Target, an ArpU family phage packaging/lysis transcriptional regulator from Lactobacillus (possibly a single domain): MNLLKQVKLNKAATVKNVKSFFTNDFEHYLNLSGKHRTDLASPTFDASGVTNHSGVNHQEQNMSINIDAGNCVQAVNDTIANCTNTRDMPYATIIYYYYIKRLDDYKIYERLGYQKAQYYRLKSSALLEFAERLDYWRQQDQADLPDLRVYEKNKPVMHKV

Starting design, a 67-residue minibinder: SSDDDDDDAGANLSEEERERRRRLLARALELVAEGSPEADAELEELYRRNPPALDPDMAAFLRRNRQ

Folding the sequences together gives this model.
């Protein structure tokens, strides 16, 4: 029996990485791709068309940092929209309101009908799922994004042969 | 923090209203997933009746990016 595949996620560190990513790296990718965070909410936004129209000139024809940033923005958007989003687990909605619309937390939990403590537990769960699903979408969208998940390294008996 | 306390006191919602908002979100998400002209009309009506609880830009975002 091989037990090496049971590596435990460091949830607190992973949530911290996701928050830092949205605060620092995502804004950077938006800037490099010629986009604004508010463009992502626009009804006329076309992520594939905008990436192809705004970031690439035919004369340049390289995988420029602007094209790479556009792919990263698309991977983030795909990840958010494809998170669990149900009555009891409105993860995509929480992430969208907090990181895309930049609403304060209290406006989100009041708007969605949650008590404060439950909302923060749901938000943490949403950010954990975001980190897991981003690994899929960064590959699908050919985005050069880091893996935001952090794993426990020094678990005893975790690696049995 | 004091901001959380102030907002909670000024906007304290009944549990009935909280449940109503959770059900309205669930309904809005069903309509977004359906995507028919009839679903779009109902979604617009939900927003008109409940602007604090729903955001039509969120519906557009989910539709553009949901697989």
């Amino acid at each position: 029996m091989n037990l090496l595949k049971q590596v435990k996620l460091n949830k607190a560190a992973t949530v911290k990485n996701v928050k830092s990513f949205f605060t620092n790296d995502f804004e950077h990718y938006l800037n490099l791709s010629g986009k604004h965070r508010t463009d992502l909410a626009s009804p006329t936004f076309d992520a594939s068309g905008v990436t192809n129209h705004s970031g690439v000139n035919h004369q340049e024809q390289n995988m420029s940092i602007n094209i790479d940033a556009g792919n990263c923005v698309q991977a983030v958007n795909d990840t958010i929209a494809n998170c669990t989003n149900t009555r009891d687990m409105p993860y995509a909605t929480i992430i969208y309101y907090y990181y895309i619309k930049r609403l304060d937390d209290y406006k989100i939990y009041e708007r969605l009908g949650y008590q404060k403590a439950q909302y923060y537990r749901l938000k943490s769960s949403a950010l954990l799922e975001f980190a897991e699903r981003l690994d899929y979408w960064r590959q699908q969208d050919q985005a050069d994004l880091p893996d935001l998940r952090v794993y426990e390294k020094n678990k005893p008996v975790m690696h049995k042969v | 923090s004091s901001d959380d306390d102030d907002d909670d006191a000024g906007a304290n919602l009944s549990e009935e209203e909280r449940e109503r908002r959770r059900r309205l979100l669930a309904r809005a998400l069903e309509l977004v997933a359906e995507g028919s002209p009839e679903a779009d009309a109902e979604l617009e009506e939900l927003y008109r009746r409940n602007p604090p609880a729903l955001d039509p830009d969120m519906a557009a975002f989910l539709r553009r990016n949901r697989q």

The site combines helical and loop surfaces of the target. The binder's first helix lies against target Asn85, Arg87 and the stretch from Glu110 to Gln115. Its third helix and the flanking loops meet target Leu40 to Phe45, Asn77 to Asn82, and Thr93 to Lys101. All structures and outcomes here come from computation, not from an assay. Mutations always refer to the binder.

## Candidate 1: position 3

Owing to p.Asp3Ala, the predicted complex neither strengthens nor weakens appreciably. Binder position 3 lies in the acidic N-terminal loop and makes no steady target contact with either side chain, so its charge appears dispensable. The starting design remains the running best.

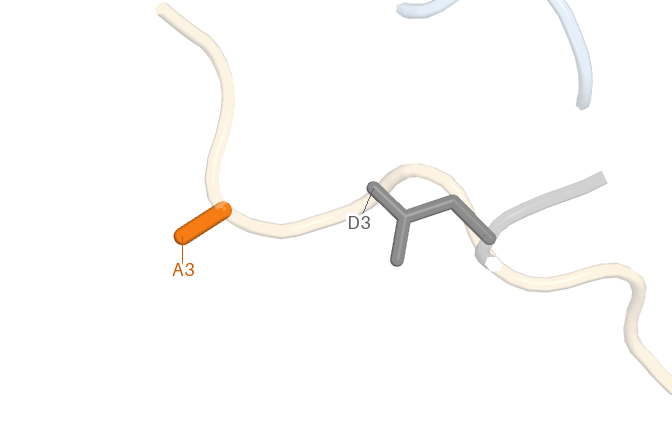
The p.Asp3Ala site, with the old binder laid onto the new pose and the old side chain in gray and the new in orange; target residues, blue in close-ups, are too distant to be drawn. Dashes in these pictures mark polar contacts in a single prediction; the text goes by what most predictions agree on, which may be fewer bonds.

## Candidate 2: positions 60 and 65

With p.Ala60Tyr/p.Asn65Thr in place, predicted binding falls. Both positions are in the binder's third helix. Tyr60 rests against target Pro43, which alanine only grazed. Thr65 contacts target Ala81 but gives up the asparagine's hydrogen bonds to target Gln74 and Asn82 and its packing against Asn77. Binder Asp55 also loses its backbone hydrogen bond to target Tyr97. The new aromatic contact may not repay these polar losses, though the two mutations cannot be separated. Neither is kept.

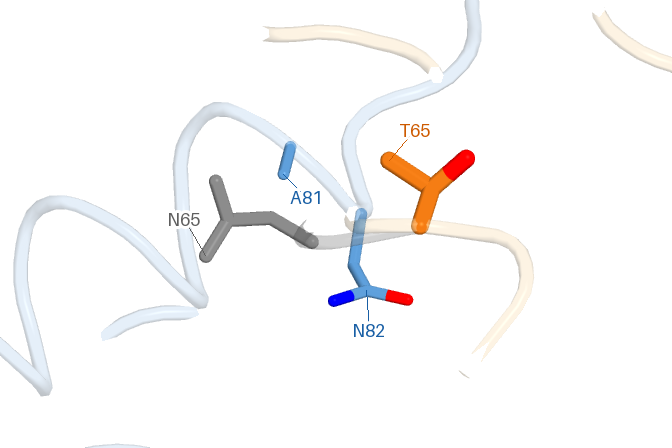
The p.Asn65Thr mutation beside target Ala81 and Asn82, with the old binder laid onto the new pose.

## Candidate 3: position 61

On its own, p.Phe61Ser is expected to weaken the complex with the target. From the third helix, binder Phe61 packs among target Asn77, Ile80, Ala81 and Tyr96. Serine trades all of this for a hydrogen bond to the backbone of target Leu40. A small hydroxyl side chain probably leaves this largely nonpolar pocket underfilled, and phenylalanine stays.

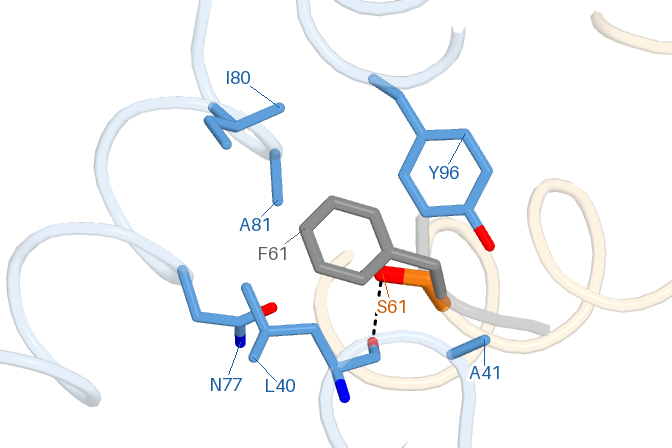
The p.Phe61Ser mutation among target Leu40, Asn77, Ile80, Ala81 and Tyr96.

## Candidate 4: positions 62 and 66

The p.Leu62His/p.Arg66Phe variant is assessed here, and its predicted binding is weaker than that of the running best. In the binder's third helix, Leu62 leans on target Ala81, whereas histidine hydrogen-bonds to target Asn85 and Thr93. In the binder's C-terminal loop, Phe66 packs against target Ala81 and Ala92, replacing arginine's hydrogen bond to the Ala81 backbone. Each position thus exchanges one kind of contact for another, and the contacts do not reveal which exchange is costly. The pair is dropped.

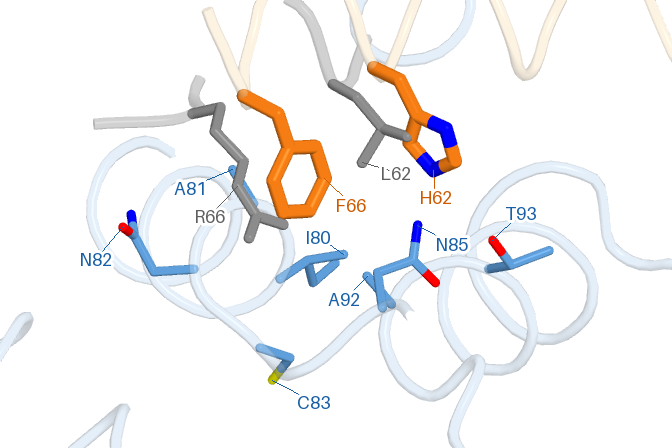
The p.Leu62His/p.Arg66Phe mutations near target Ala81, Asn85, Ala92 and Thr93.

## Candidate 5: positions 54 and 65

Judged against the running best, p.Leu54Glu/p.Asn65Gln confers greatly diminished predicted binding. Leu54, in the loop before the binder's third helix, originally brushes target Tyr97, while binder Asn65 engages target Gln74, Asn77 and Asn82. The variant cannot be placed reliably on the target, so its contacts are unknown. Either the added charge or the longer amide could be responsible, and neither is retained.

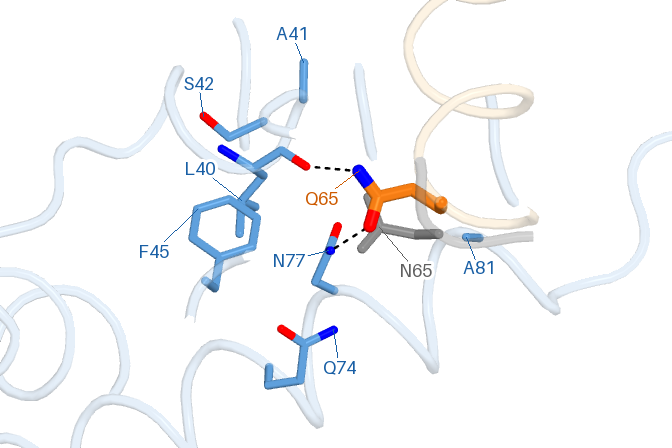
The p.Asn65Gln mutation, shown with target residues including Phe45, Gln74, Asn77 and Ala81.

## Candidate 6: positions 57 and 64

Owing to p.Asp57Trp/p.Arg64Leu, the modelled complex weakens sharply. Both mutations replace charged residues in the binder's third helix. Trp57 lies against target Thr38, Ala41, Tyr96 and Lys101, but loses aspartate's salt bridge to Lys101 and the backbone hydrogen bond to Tyr96. Leu64 still touches target Phe45, yet cannot reproduce arginine's hydrogen bonds to the backbone of target Leu40, Ser42 and Phe45. Nonpolar bulk seems a poor substitute for these polar interactions, although each mutation's share is unknown. Both are discarded.

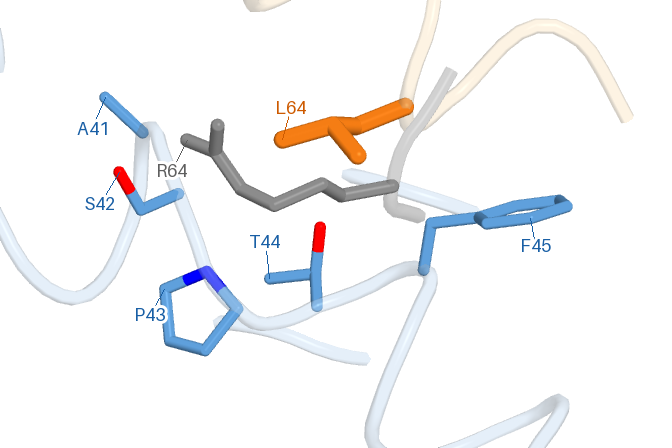
The p.Arg64Leu mutation beside target Ala41 to Phe45, with the old binder laid onto the new pose.

## Candidate 7: position 22

With p.Arg22Glu in place, predicted binding falls steeply. Arg22, in the binder's first helix, sits close to the like charge of target Arg87, so reversing its charge might look attractive. However, it also packs against target Gly113 and Tyr114 and hydrogen-bonds to the Gly113 backbone. Glutamate retains only the packing against Arg87 and forms no salt bridge. Arginine's reach and hydrogen-bond donors apparently outweigh the repulsion, and it stays.

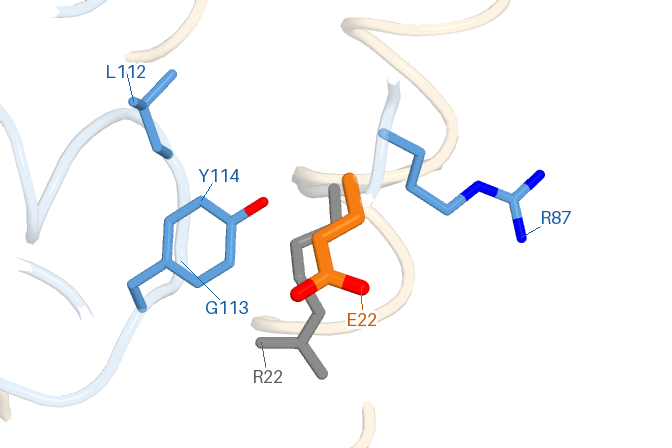
The p.Arg22Glu mutation with target Arg87, Leu112, Gly113 and Tyr114.

## Candidate 8: positions 8 and 29

The pair p.Asp8Tyr/p.Leu29Asn is expected to weaken the complex. In the binder's N-terminal loop, Asp8 only skims target Tyr109 and Lys116, and tyrosine finds no lasting partner. In the first helix, binder Leu29 packs against target Asn85, whereas asparagine hydrogen-bonds to that residue's side chain and backbone. Exposed hydrogen bonds compete with water and may be worth less than leucine's packing, but position 8 could also contribute. Neither mutation is carried forward.

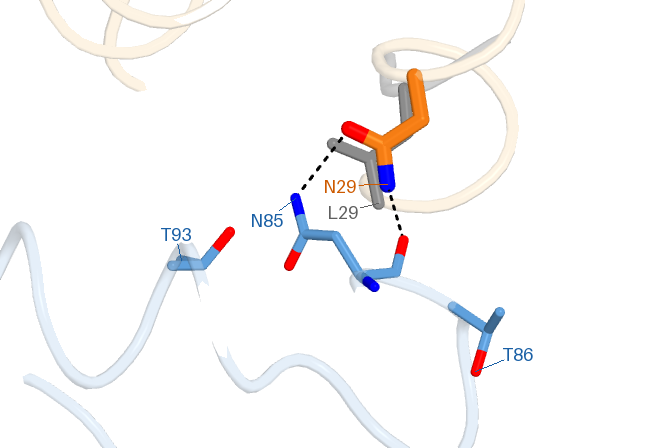
The p.Leu29Asn mutation near target Asn85, Thr86 and Thr93.

## Candidate 9: position 21

For the p.Arg21Gln variant, computed binding is weaker than that of the running best. Arg21 reaches from the binder's first helix to hydrogen-bond with the backbone of target Glu110. The shorter, neutral glutamine makes only glancing contact with target Glu110 to Gly113. Exposed carbonyls at a helix end suit a long, positive donor, which may explain the preference. Arginine is retained.

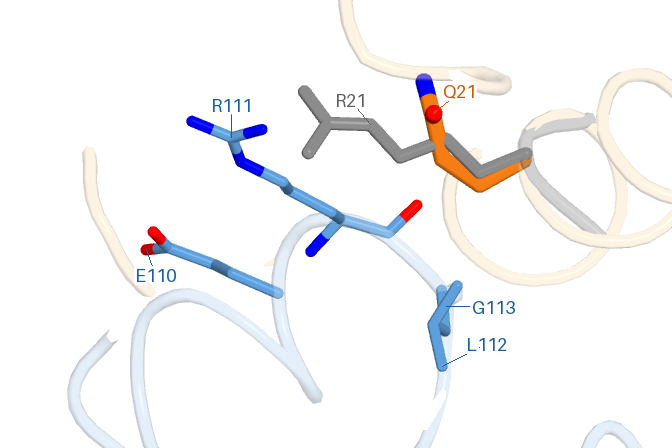
The p.Arg21Gln mutation facing target Glu110, Arg111, Leu112 and Gly113.

## Candidate 10: position 52

Judged against the running best, p.Pro52Gly confers improved predicted binding. Pro52 lies in the loop between the binder's second and third helices, where its backbone hydrogen-bonds to target Arg111. Glycine loses that bond and scarcely meets Arg111, so the contacts do not explain the gain. Removing the proline ring may let the loop settle more comfortably. This candidate becomes the running best.

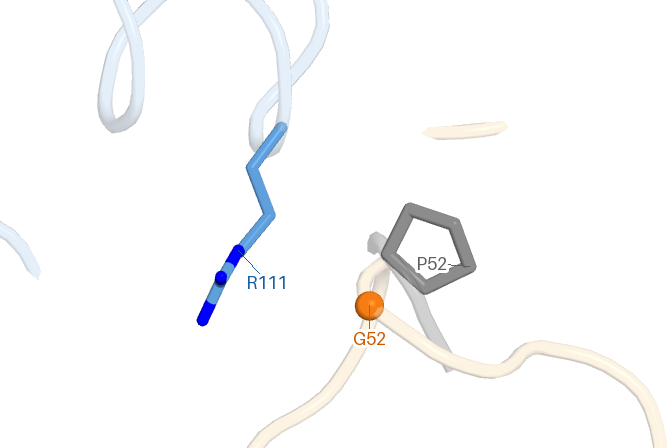
The p.Pro52Gly mutation beside target Arg111.

## Candidate 11: positions 25 and 66

Owing to p.Leu25Arg/p.Arg66Lys, the predicted complex weakens severely. In the running best, Leu25 of the binder's first helix packs against target Thr93, while binder Arg66 is only in passing contact with target Ala81 and Asn82. No dependable binding arrangement emerges for the variant. Putting a long, charged side chain at a packed position seems the likelier cause than the conservative loop mutation, but this is not tested separately. Both are set aside.

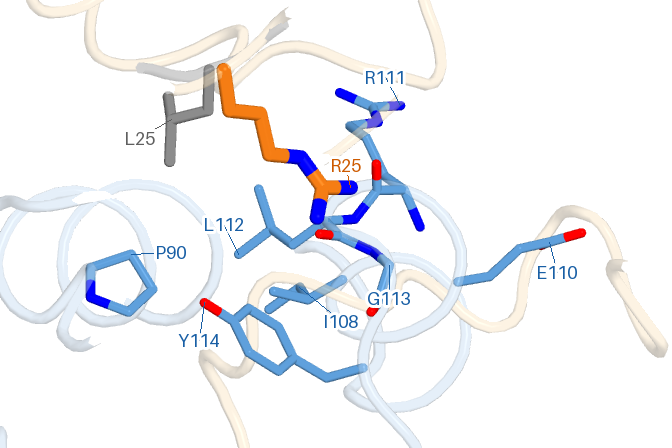
The p.Leu25Arg mutation near target Pro90, Ile108 and Glu110 to Tyr114, with the variant laid onto the earlier design's pose.

## Candidate 12: positions 47 and 52

With p.Tyr47Val/p.Gly52Ala in place, predicted binding rises. Position 47, in the binder's second helix, has no steady target contact before or after, and Ala52, like glycine, merely grazes target Arg111. The differences appear elsewhere: binder Arg64 and Asn65 gain hydrogen bonds to target Asn77, and binder Leu29 gains packing against target Thr86. Meanwhile, the contacts of binder Phe61, Leu62 and Asn65 with target Asn77, Ala81 and Gln74, respectively, are lost. An indirect adjustment of the binder's fit is plausible, with neither mutation creditable alone. Both join the running best.

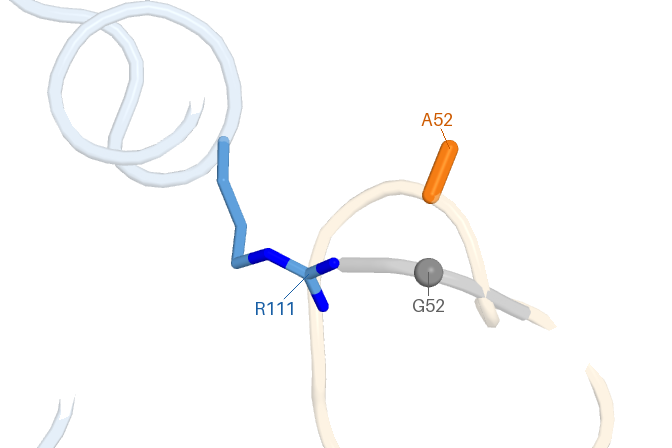
The p.Gly52Ala mutation beside target Arg111.

## Candidate 13: positions 52 and 61

Together, p.Ala52Leu/p.Phe61Ile are expected to weaken the complex substantially. Binder Leu52 remains marginal to target Arg111. Binder Phe61, now packed among target Leu40, Ile80, Ala81 and Tyr96, gives way to an isoleucine that contacts only Tyr96. Binder Asp57 and Met58 also lose interactions with target Tyr96. Read alongside the serine variant, this suggests that the pocket needs a broad ring and not just a nonpolar group, though Leu52 may add to the loss. The running best is unchanged.

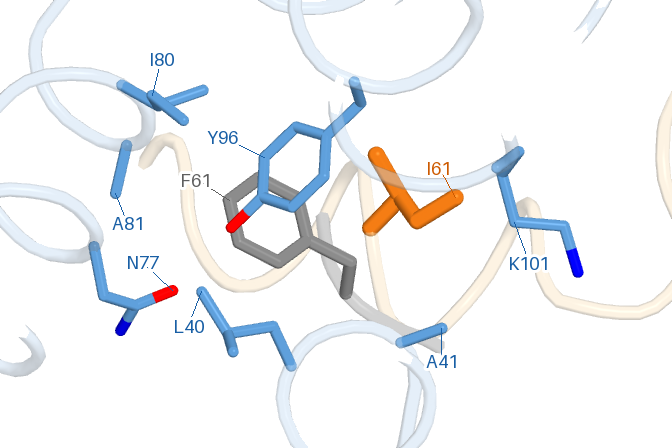
The p.Phe61Ile mutation among target residues including Leu40, Ile80, Ala81 and Tyr96.

## Candidate 14: position 9

The p.Ala9Ser variant has predicted binding on par with that of the running best. Ala9, in the binder's N-terminal loop, lightly touches target Glu110, and serine makes no persistent contact. Little seems to depend on this side chain, and alanine stays.

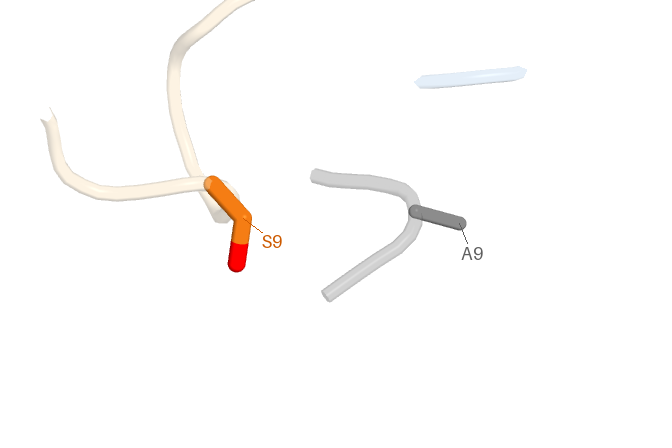
The p.Ala9Ser site, with the old binder laid onto the new pose and no target residue near enough to be drawn.

## Candidate 15: positions 5 and 67

Judged against the running best, p.Asp5Asn/p.Gln67Phe confers no clear change in predicted binding. Near the binder's N-terminus, Asn5 loses aspartate's salt bridge to target Lys107, but also its repulsion from target Asp104. At the C-terminus, Phe67 only skims target Asn82, giving up glutamine's packing and its hydrogen bonds to the backbone of target Ala81 and Cys83. These terminal contacts may be too mobile to matter much, or the effects may offset. The pair is not adopted.

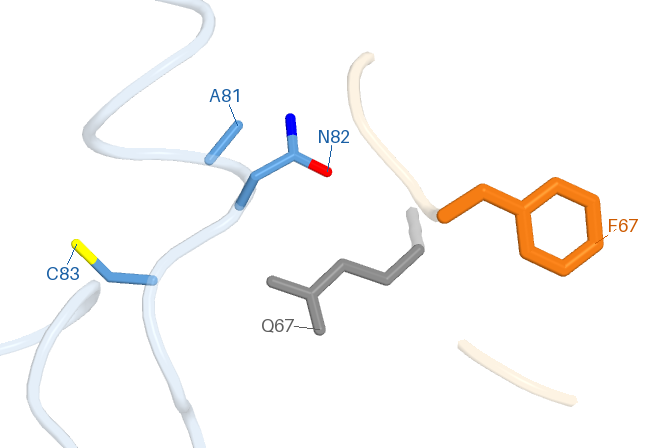
The p.Gln67Phe mutation near target Ala81, Asn82 and Cys83.

## Candidate 16: positions 52 and 58

Owing to p.Ala52Asp/p.Met58Gln, the modelled complex stays about as strong as before. Binder Asp52 remains on the fringe of target Arg111, and it is binder Asp55 that gains a salt bridge there. In the binder's third helix, Gln58 preserves methionine's packing against target Tyr96 and Tyr97 and hydrogen-bonds to target Thr93 instead of packing on it. A flexible side chain of similar length thus seems acceptable, at least in this pairing. Neither mutation is kept.

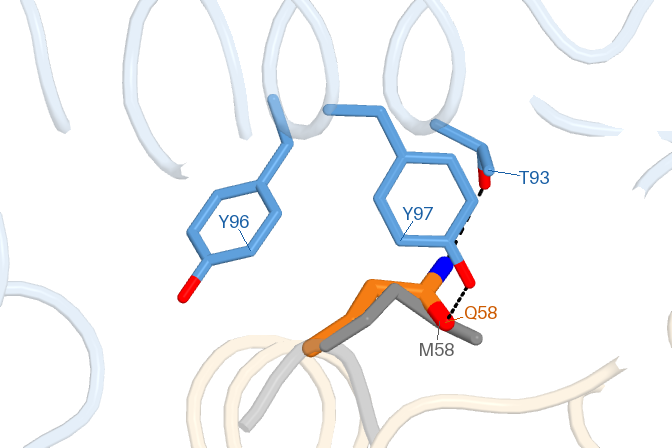
The p.Met58Gln mutation with target Thr93, Tyr96 and Tyr97.

## Final design and target preferences

The best design overall is candidate 12, which differs from the start by p.Tyr47Val/p.Pro52Ala. It is predicted to bind better than the starting design, and its interface is modelled with confidence.

Final sequence: SSDDDDDDAGANLSEEERERRRRLLARALELVAEGSPEADAELEELVRRNPAALDPDMAAFLRRNRQ

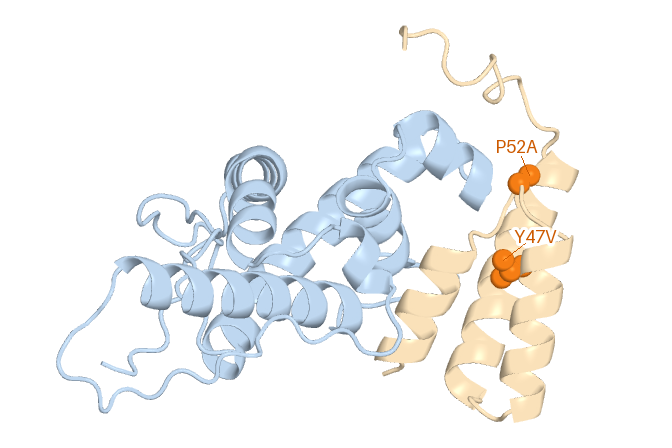
The whole final complex, with the target in pale blue, the binder in pale orange, and the side chains changed by p.Tyr47Val/p.Pro52Ala as orange spheres.

The predictions favor a broad aromatic side chain at binder position 61, filling the pocket formed by target Leu40, Ile80, Ala81 and Tyr96. They also favor arginines at binder positions 21 and 22, donating hydrogen bonds to the backbone of target Glu110 and Gly113. Single mutations support all three preferences.

Evidence from paired mutations is less certain. It favors keeping binder Asp57 opposite target Lys101, Arg64 against the target backbone around Leu40 and Ser42, and Asn65 beside target Asn77. It likewise favors leucines at binder positions 25 and 29, which in the final design pack against target Pro90 and against Asn85 and Thr86, respectively. Binder position 58 appears to accept methionine or glutamine against target Tyr96 and Tyr97, and the tested terminal positions 3, 5, 9 and 67 look permissive.

The predicted gains come from outside the main contacts, by replacing binder Pro52 with glycine and then with alanine alongside Val47. The predictions argue against shrinking the pocket-filling ring, trading the third helix's charged contacts for nonpolar bulk, or reversing a charge merely because a like charge lies nearby.